Biochemist: How does a nanobody grip a surface that mixes charged side chains, aromatic rings and exposed backbone, when water competes for every polar group? Our target is a CAP-Gly domain-containing protein from Bilateria.

Target sequence: MGKYNPEEAARREAEKKREEEEEENAVKKIAVNDRCLVSVPGQPVRKGQVMYVGKTEFKPGWWVGIKYDEPMGKNDGTVAGKQYFSCAPKYGGFVKPIHVEVGDFPEDDDLGLDDEL

Starting nanobody: DVQLVESGGGSVQAGGSLRLSCAASGKTFGIGTMGWFRQAPGKEREGVAAGSTTSSGTYYADSVKGRFTVSLDNAENTVYLQMNSLKPEDTALYYCAASRLGLLAALDPDYIDYWGQGTQVTVSS

Backbone model:
Amino acid sequence: MGKYNPEEAARREAEKKREEEEEENAVKKIAVNDRCLVSVPGQPVRKGQVMYVGKTEFKPGWWVGIKYDEPMGKNDGTVAGKQYFSCAPKYGGFVKPIHVEVGDFPEDDDLGLDDEL
Amino acid sequence: DVQLVESGGGSVQAGGSLRLSCAASGKTFGIGTMGWFRQAPGKEREGVAAGSTTSSGTYYADSVKGRFTVSLDNAENTVYLQMNSLKPEDTALYYCAASRLGLLAALDPDYIDYWGQGTQVTVSS
Repeated sequence: MGKYNPEEAARREAEKKREEEEEENAVKKIAVNDRCLVSVPGQPVRKGQVMYVGKTEFKPGWWVGIKYDEPMGKNDGTVAGKQYFSCAPKYGGFVKPIHVEVGDFPEDDDLGLDDEL
Repeated sequence: DVQLVESGGGSVQAGGSLRLSCAASGKTFGIGTMGWFRQAPGKEREGVAAGSTTSSGTYYADSVKGRFTVSLDNAENTVYLQMNSLKPEDTALYYCAASRLGLLAALDPDYIDYWGQGTQVTVSS
């Protein structure tokens, strides 16, 4: 089971390259201040505002910092002592760019619930 | 489409001060980092200082820490560089830079989205 297989290594390398290109393409479409939906598998969909796009010290790769409209995050924009953006506690989170859809996603109006008749 | 216009360059004697400014115009929504790079003759362009538009985070090259201060005015889309205790080694063409990315990625010139034309700073001994 530990035998090196050049054909499997080549397939894994091609898949990594494709994933890197997808992540880079997704990052190019995301800008600070964009409204967004965040859809992480196994978690509720949340609306928010993009506050950070880029690299971080806590994990390699591209990351998107989100200020959620509700306290559905993990932080206040600071992770492991480094501030990437600023928001109220529990409103901030970091997600991979593939989970972020930017677009016309206005903050919910509380009156919307009252208009259910 | 963003335009960056620098001003404030010039000639000073060693120990002097200069203040650079750079105004961004156009579609400035979405800029996450603004800052300054410099290029001396025969050398590669290098990051000098940068600030975040969404936090109080800043970056300074080791060679300028304690002497230079970057500041941002988000309402005016303007970044400043206060340069104190200038040395002949600070002589360079200074470029305003802006990126949609956060500070860590924006320290690499390959990740800068917009560049100014540059303003010359000359420090004589």

Structural biologist: It has to replace that water with well-placed partners. All structures and binding outcomes here are predicted, not measured. Numbering runs sequentially along each chain, without an antibody scheme.

Biochemist: Each round builds on the best design so far, the parent sequence. The first changes S to L at position 52 and G to R at position 57, in CDR2. The old residues only graze target Y84 and Q83, respectively. Does binding go down?

Structural biologist: No, predicted binding rises greatly, and both changes enter the parent sequence. L52 packs against target Y52 and Y84. R57 forms a salt bridge with target E57 and lies against Q83 and the like-charged K82. CDR1 and CDR3 gain contacts too. Hydrophobic burial and charge pairing may both help, but this round cannot separate them.

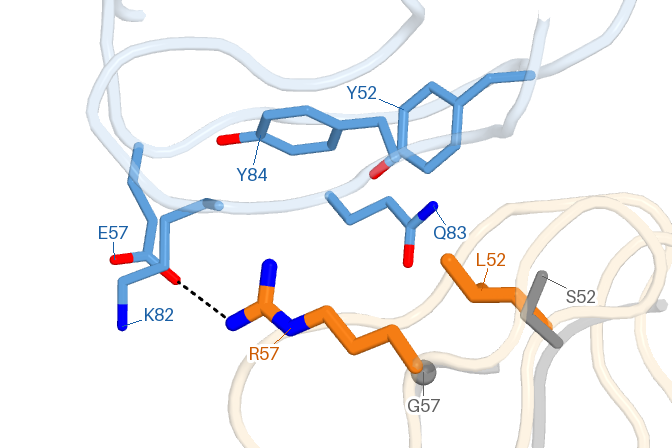
S to L at position 52 and G to R at position 57, with old side chains gray, new ones orange, and target Y52, E57, K82, Q83 and Y84 blue. In every panel, a dashed line is a polar contact in that particular model; the text follows the consensus of the predictions, so the two can differ.

Biochemist: In CDR3, L104 now rests on target Y52 and Y84. What happens with L to F at position 104?

Structural biologist: Binding likely falls sharply. F104 meets target E57 and Y84, but binder R57 loses its salt bridge, S56 its hydrogen bond, and L52 its contact with target Y52. The larger ring probably displaces CDR2.

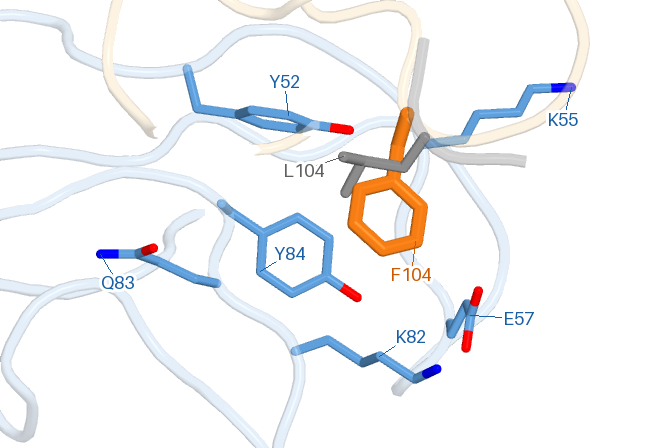
L to F at position 104, with target Y52, E57 and Y84.

Biochemist: G102 in CDR3 hydrogen-bonds through its backbone to target Y52 and V53. Does G to I at position 102 improve binding?

Structural biologist: No, predicted binding is far worse, and no reliable complex emerges. Such a close backbone approach may leave no room for a side chain.

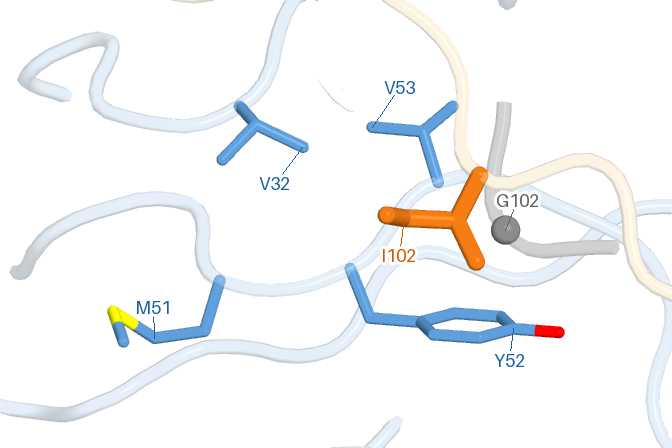
G to I at position 102, with target M51, Y52 and V53.

Biochemist: F29 in CDR1 lies against target N33 and D34. After F to H at position 29, does binding drop?

Structural biologist: No, it is predicted to rise, so H29 joins the parent sequence. Histidine keeps the contact with target N33 and hydrogen-bonds to D34. A polar ring seems better suited to these polar neighbors.

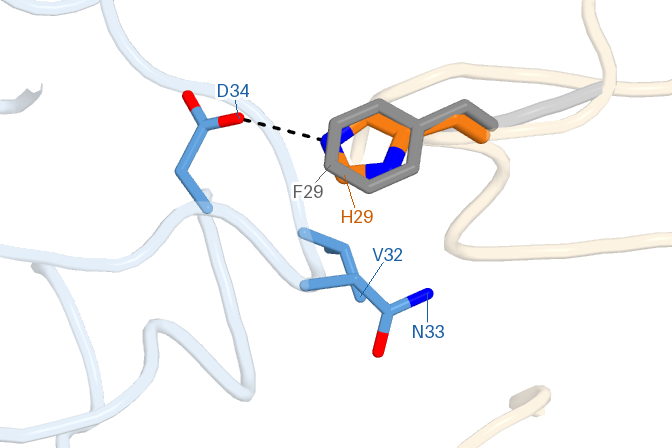
F to H at position 29, with target N33 and D34.

Biochemist: Binder R57 pairs with target E57 and touches K82. What does R to L at position 57 do?

Structural biologist: It likely weakens binding greatly. Leucine contacts target K82 and Q83 but cannot form the salt bridge, and binder G30, T54 and S56 lose hydrogen bonds. The charge pair may help seat the wider interface.

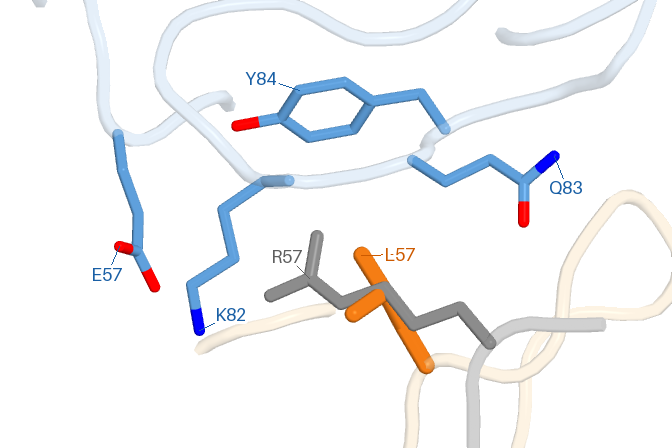
R to L at position 57, with target E57, K82 and Q83.

Biochemist: R100 in CDR3 hydrogen-bonds to the backbone of target V27 and I30 and leans on K28. Does R to Y at position 100 help?

Structural biologist: No, computed binding is much weaker, with no dependable placement. Tyrosine probably cannot match arginine's flexible reach and multiple donors for backbone carbonyls.

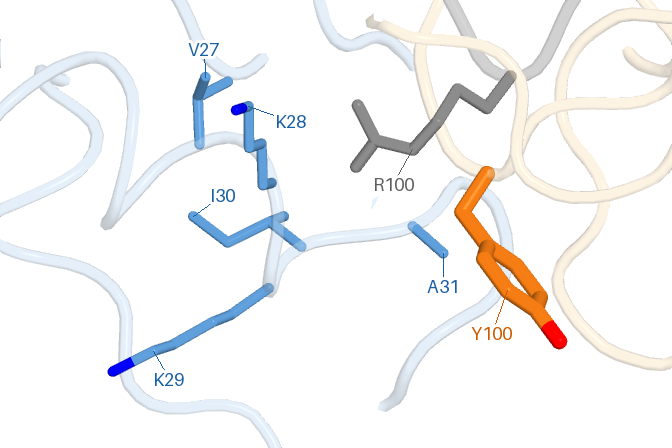
R to Y at position 100, with target V27, K28 and I30.

Biochemist: S55 in CDR2 nestles against target Q83 and F85. Does S to T at position 55 lower binding?

Structural biologist: Yes, the predicted loss is large. T55 adds a hydrogen bond to target Q83 and contact with Y84, but binder T54 and S56 lose their bonds to target S86 and Q83. An extra methyl group apparently shifts the loop, costing more than it gains.

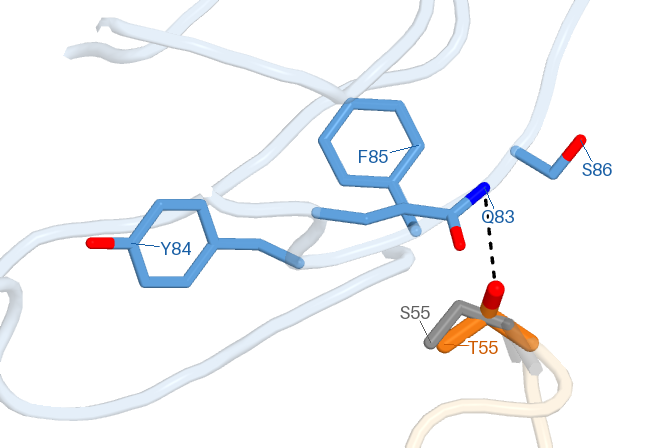
S to T at position 55, with target Q83, Y84, F85 and S86.

Biochemist: T54 in CDR2 touches target M51 and hydrogen-bonds to the backbone of M51 and S86, while Y111 in CDR3 contacts target W62. What happens with T to F at position 54 plus Y to V at position 111?

Structural biologist: Binding likely drops steeply, and the binder has no convincing position. Phenylalanine lacks threonine's hydroxyl and valine lacks tyrosine's reach, so from this round alone either could be responsible.

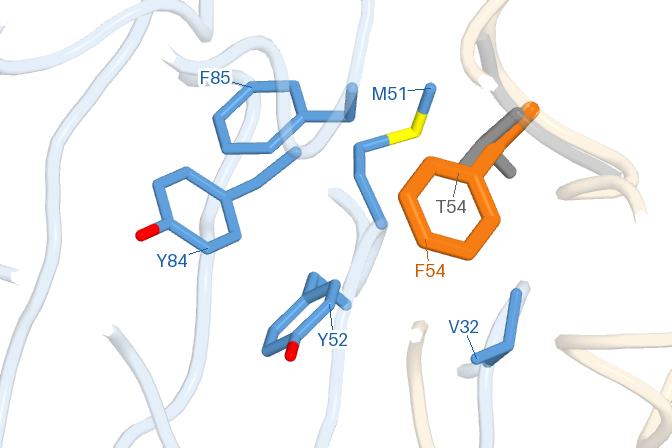
T to F at position 54, overlaid on the parent's pose, with target M51, Y84 and F85.

Biochemist: Back to binder R100, which holds the target backbone at V27 and I30. Does R to F at position 100 strengthen binding?

Structural biologist: No, it is predicted to be far weaker, without a trustworthy complex. Both aromatic replacements give up the positive charge and guanidinium donors, which probably matter here.

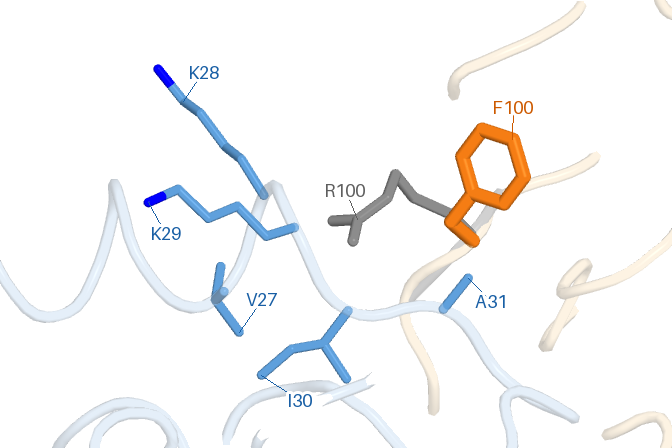
R to F at position 100, overlaid on the parent's pose, with target V27, K28 and I30.

Biochemist: With binder Y111 resting on target W62, does Y to V at position 111 alone reduce binding?

Structural biologist: No, predicted binding stays about level, and the parent sequence keeps Y111. Valine makes no consistent target contact, and binder L52 slips off target Y52. Since that is tolerated, F54 is the likelier culprit in the earlier pair.

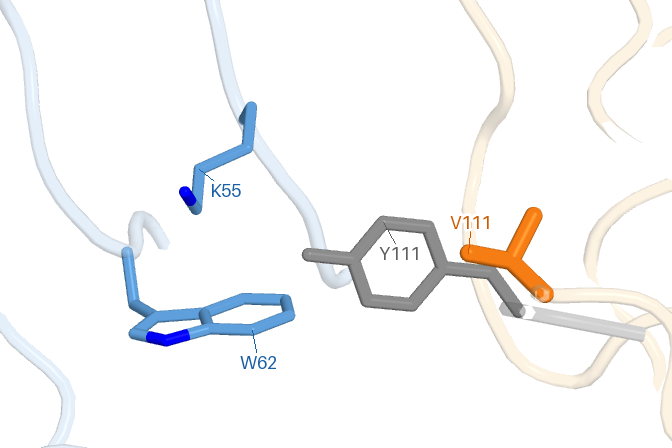
Y to V at position 111, with target K55 and W62.

Biochemist: Binder G102 pairs backbone to backbone with target V53. What about G to F at position 102?

Structural biologist: Binding likely falls a long way, with no clear docking arrangement. As with isoleucine, bulk presumably holds the backbones apart.

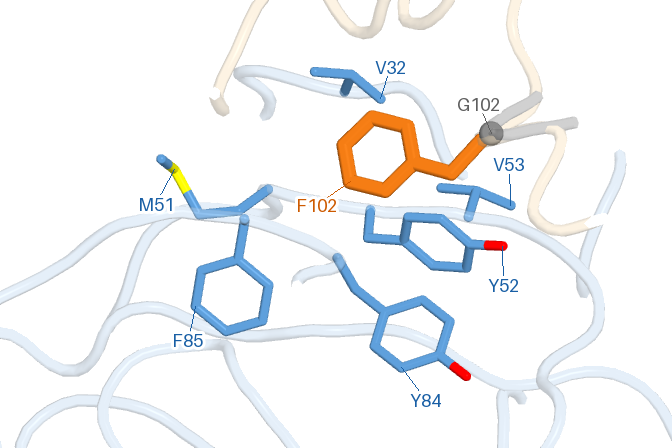
G to F at position 102, overlaid on the parent's pose, with target Y52, V53 and Y84.

Biochemist: G32 in CDR1 only brushes target V32. Does G to S at position 32 improve binding?

Structural biologist: No, modelled binding is much worse. Serine brushes the same valine, so the contacts don't explain it. Perhaps the loop needs a backbone shape that glycine adopts more easily.

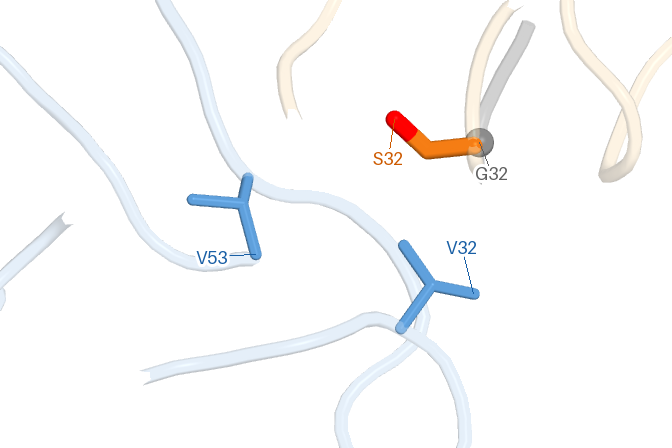
G to S at position 32, with target V32 and V53.

Biochemist: Starting from that same glancing contact, does G to L at position 32 weaken binding?

Structural biologist: Yes, severely in the prediction, and the binding geometry becomes uncertain. Small polar and larger greasy side chains both fare badly, suggesting a limit on space or loop shape.

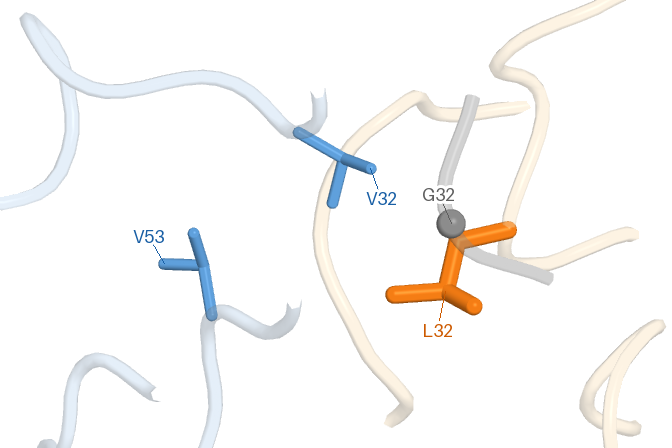
G to L at position 32, with target V32 and V53.

Biochemist: G30 in CDR1 shares a backbone hydrogen bond with target V32. What happens with G to F at position 30?

Structural biologist: Binding likely goes up, and F30 enters the parent sequence. It trades that bond for packing against target A31. Binder H29 swaps its bond to target D34 for a backbone hydrogen bond to N33, while binder L104 and A105 gain contacts with target E57 and W62, respectively. The benefit may come from both the ring and a modest resettling of the loops.

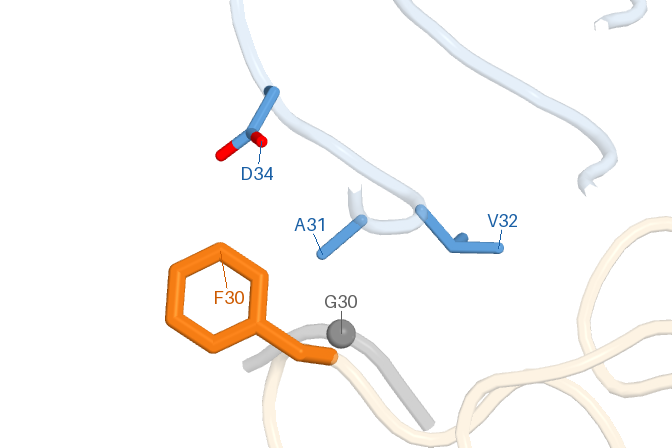
G to F at position 30, with target A31, V32 and D34.

Biochemist: Binder T54 bonds to target M51 and S86 and touches F85, while binder S56 bonds to target Q83. Does T to V at position 54 with S to H at position 56 improve binding?

Structural biologist: No, expected binding is far poorer, with no credible complex. Both changes remove hydroxyls, which may undo the CDR2 hydrogen bonds, but neither can be blamed alone.

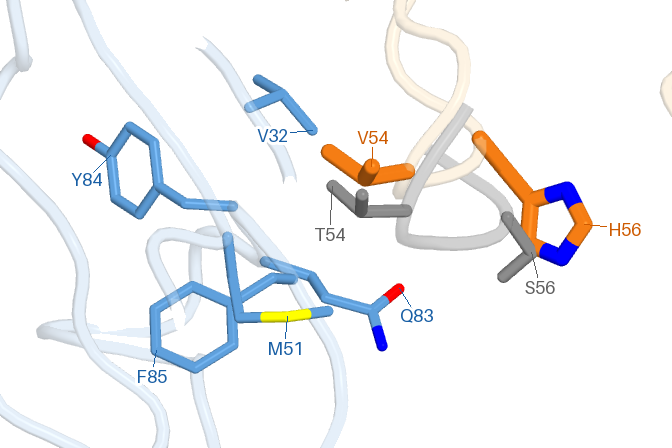
T to V at position 54 and S to H at position 56, with target M51, Q83 and F85.

Biochemist: Binder S55 still sits against target Q83 and F85. After S to R at position 55, does binding go down?

Structural biologist: Yes, it is predicted to plunge, and the binder cannot be placed reliably. Together with threonine, this suggests a site too tight for anything larger than serine.

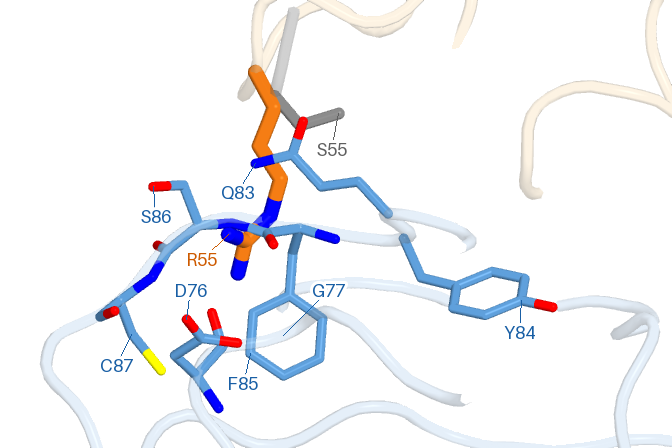
S to R at position 55, overlaid on the parent's pose, with target D76, Q83 and F85.

Biochemist: Which design comes out best overall?

Structural biologist: The one carrying H29, F30, L52 and R57. It is predicted to bind far better than the starting nanobody, with a confidently modelled interface.

Final sequence: DVQLVESGGGSVQAGGSLRLSCAASGKTHFIGTMGWFRQAPGKEREGVAAGLTTSSRTYYADSVKGRFTVSLDNAENTVYLQMNSLKPEDTALYYCAASRLGLLAALDPDYIDYWGQGTQVTVSS

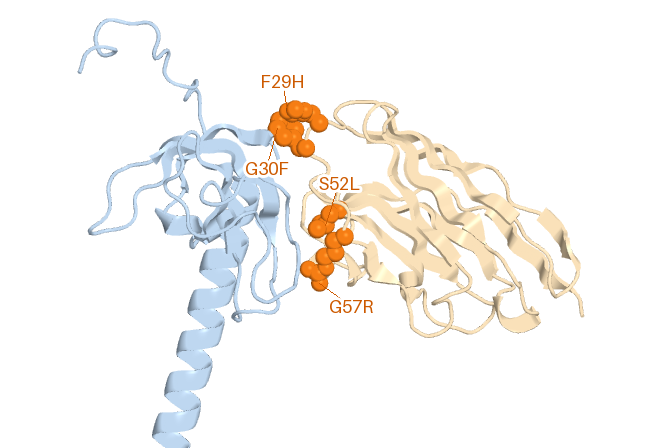
The whole final complex, with the target pale blue, the binder pale orange and side chains that differ from the start as orange spheres.

Biochemist: So what does this target want from a binder?

Structural biologist: In CDR2, the predictions favor hydrophobic L52 against target Y52 and Y84, together with positive R57 opposite target E57. Between them, small T54, S55 and S56 supply close packing and hydrogen bonds around target M51 and Q83 to S86. In CDR1, they favor a polar ring at 29 beside target N33 and an aromatic one at 30 on target A31.

In CDR3, they favor glycine at 102 for backbone pairing with target V53, flanked by aliphatic packing: binder L101 and A105 on target W62, and binder L104 along target K55 to E57. Arginine is preferred to aromatics at 100, although its contacts are not evident in the final complex. Position 111 appears more forgiving.

The predictions argue against replacing the binder's glycines at 32 and 102, enlarging 55 or 104, removing the charge at 57, or stripping the hydroxyls from 54 and 56 together. They favor a new contact only when it outweighs those it disturbs.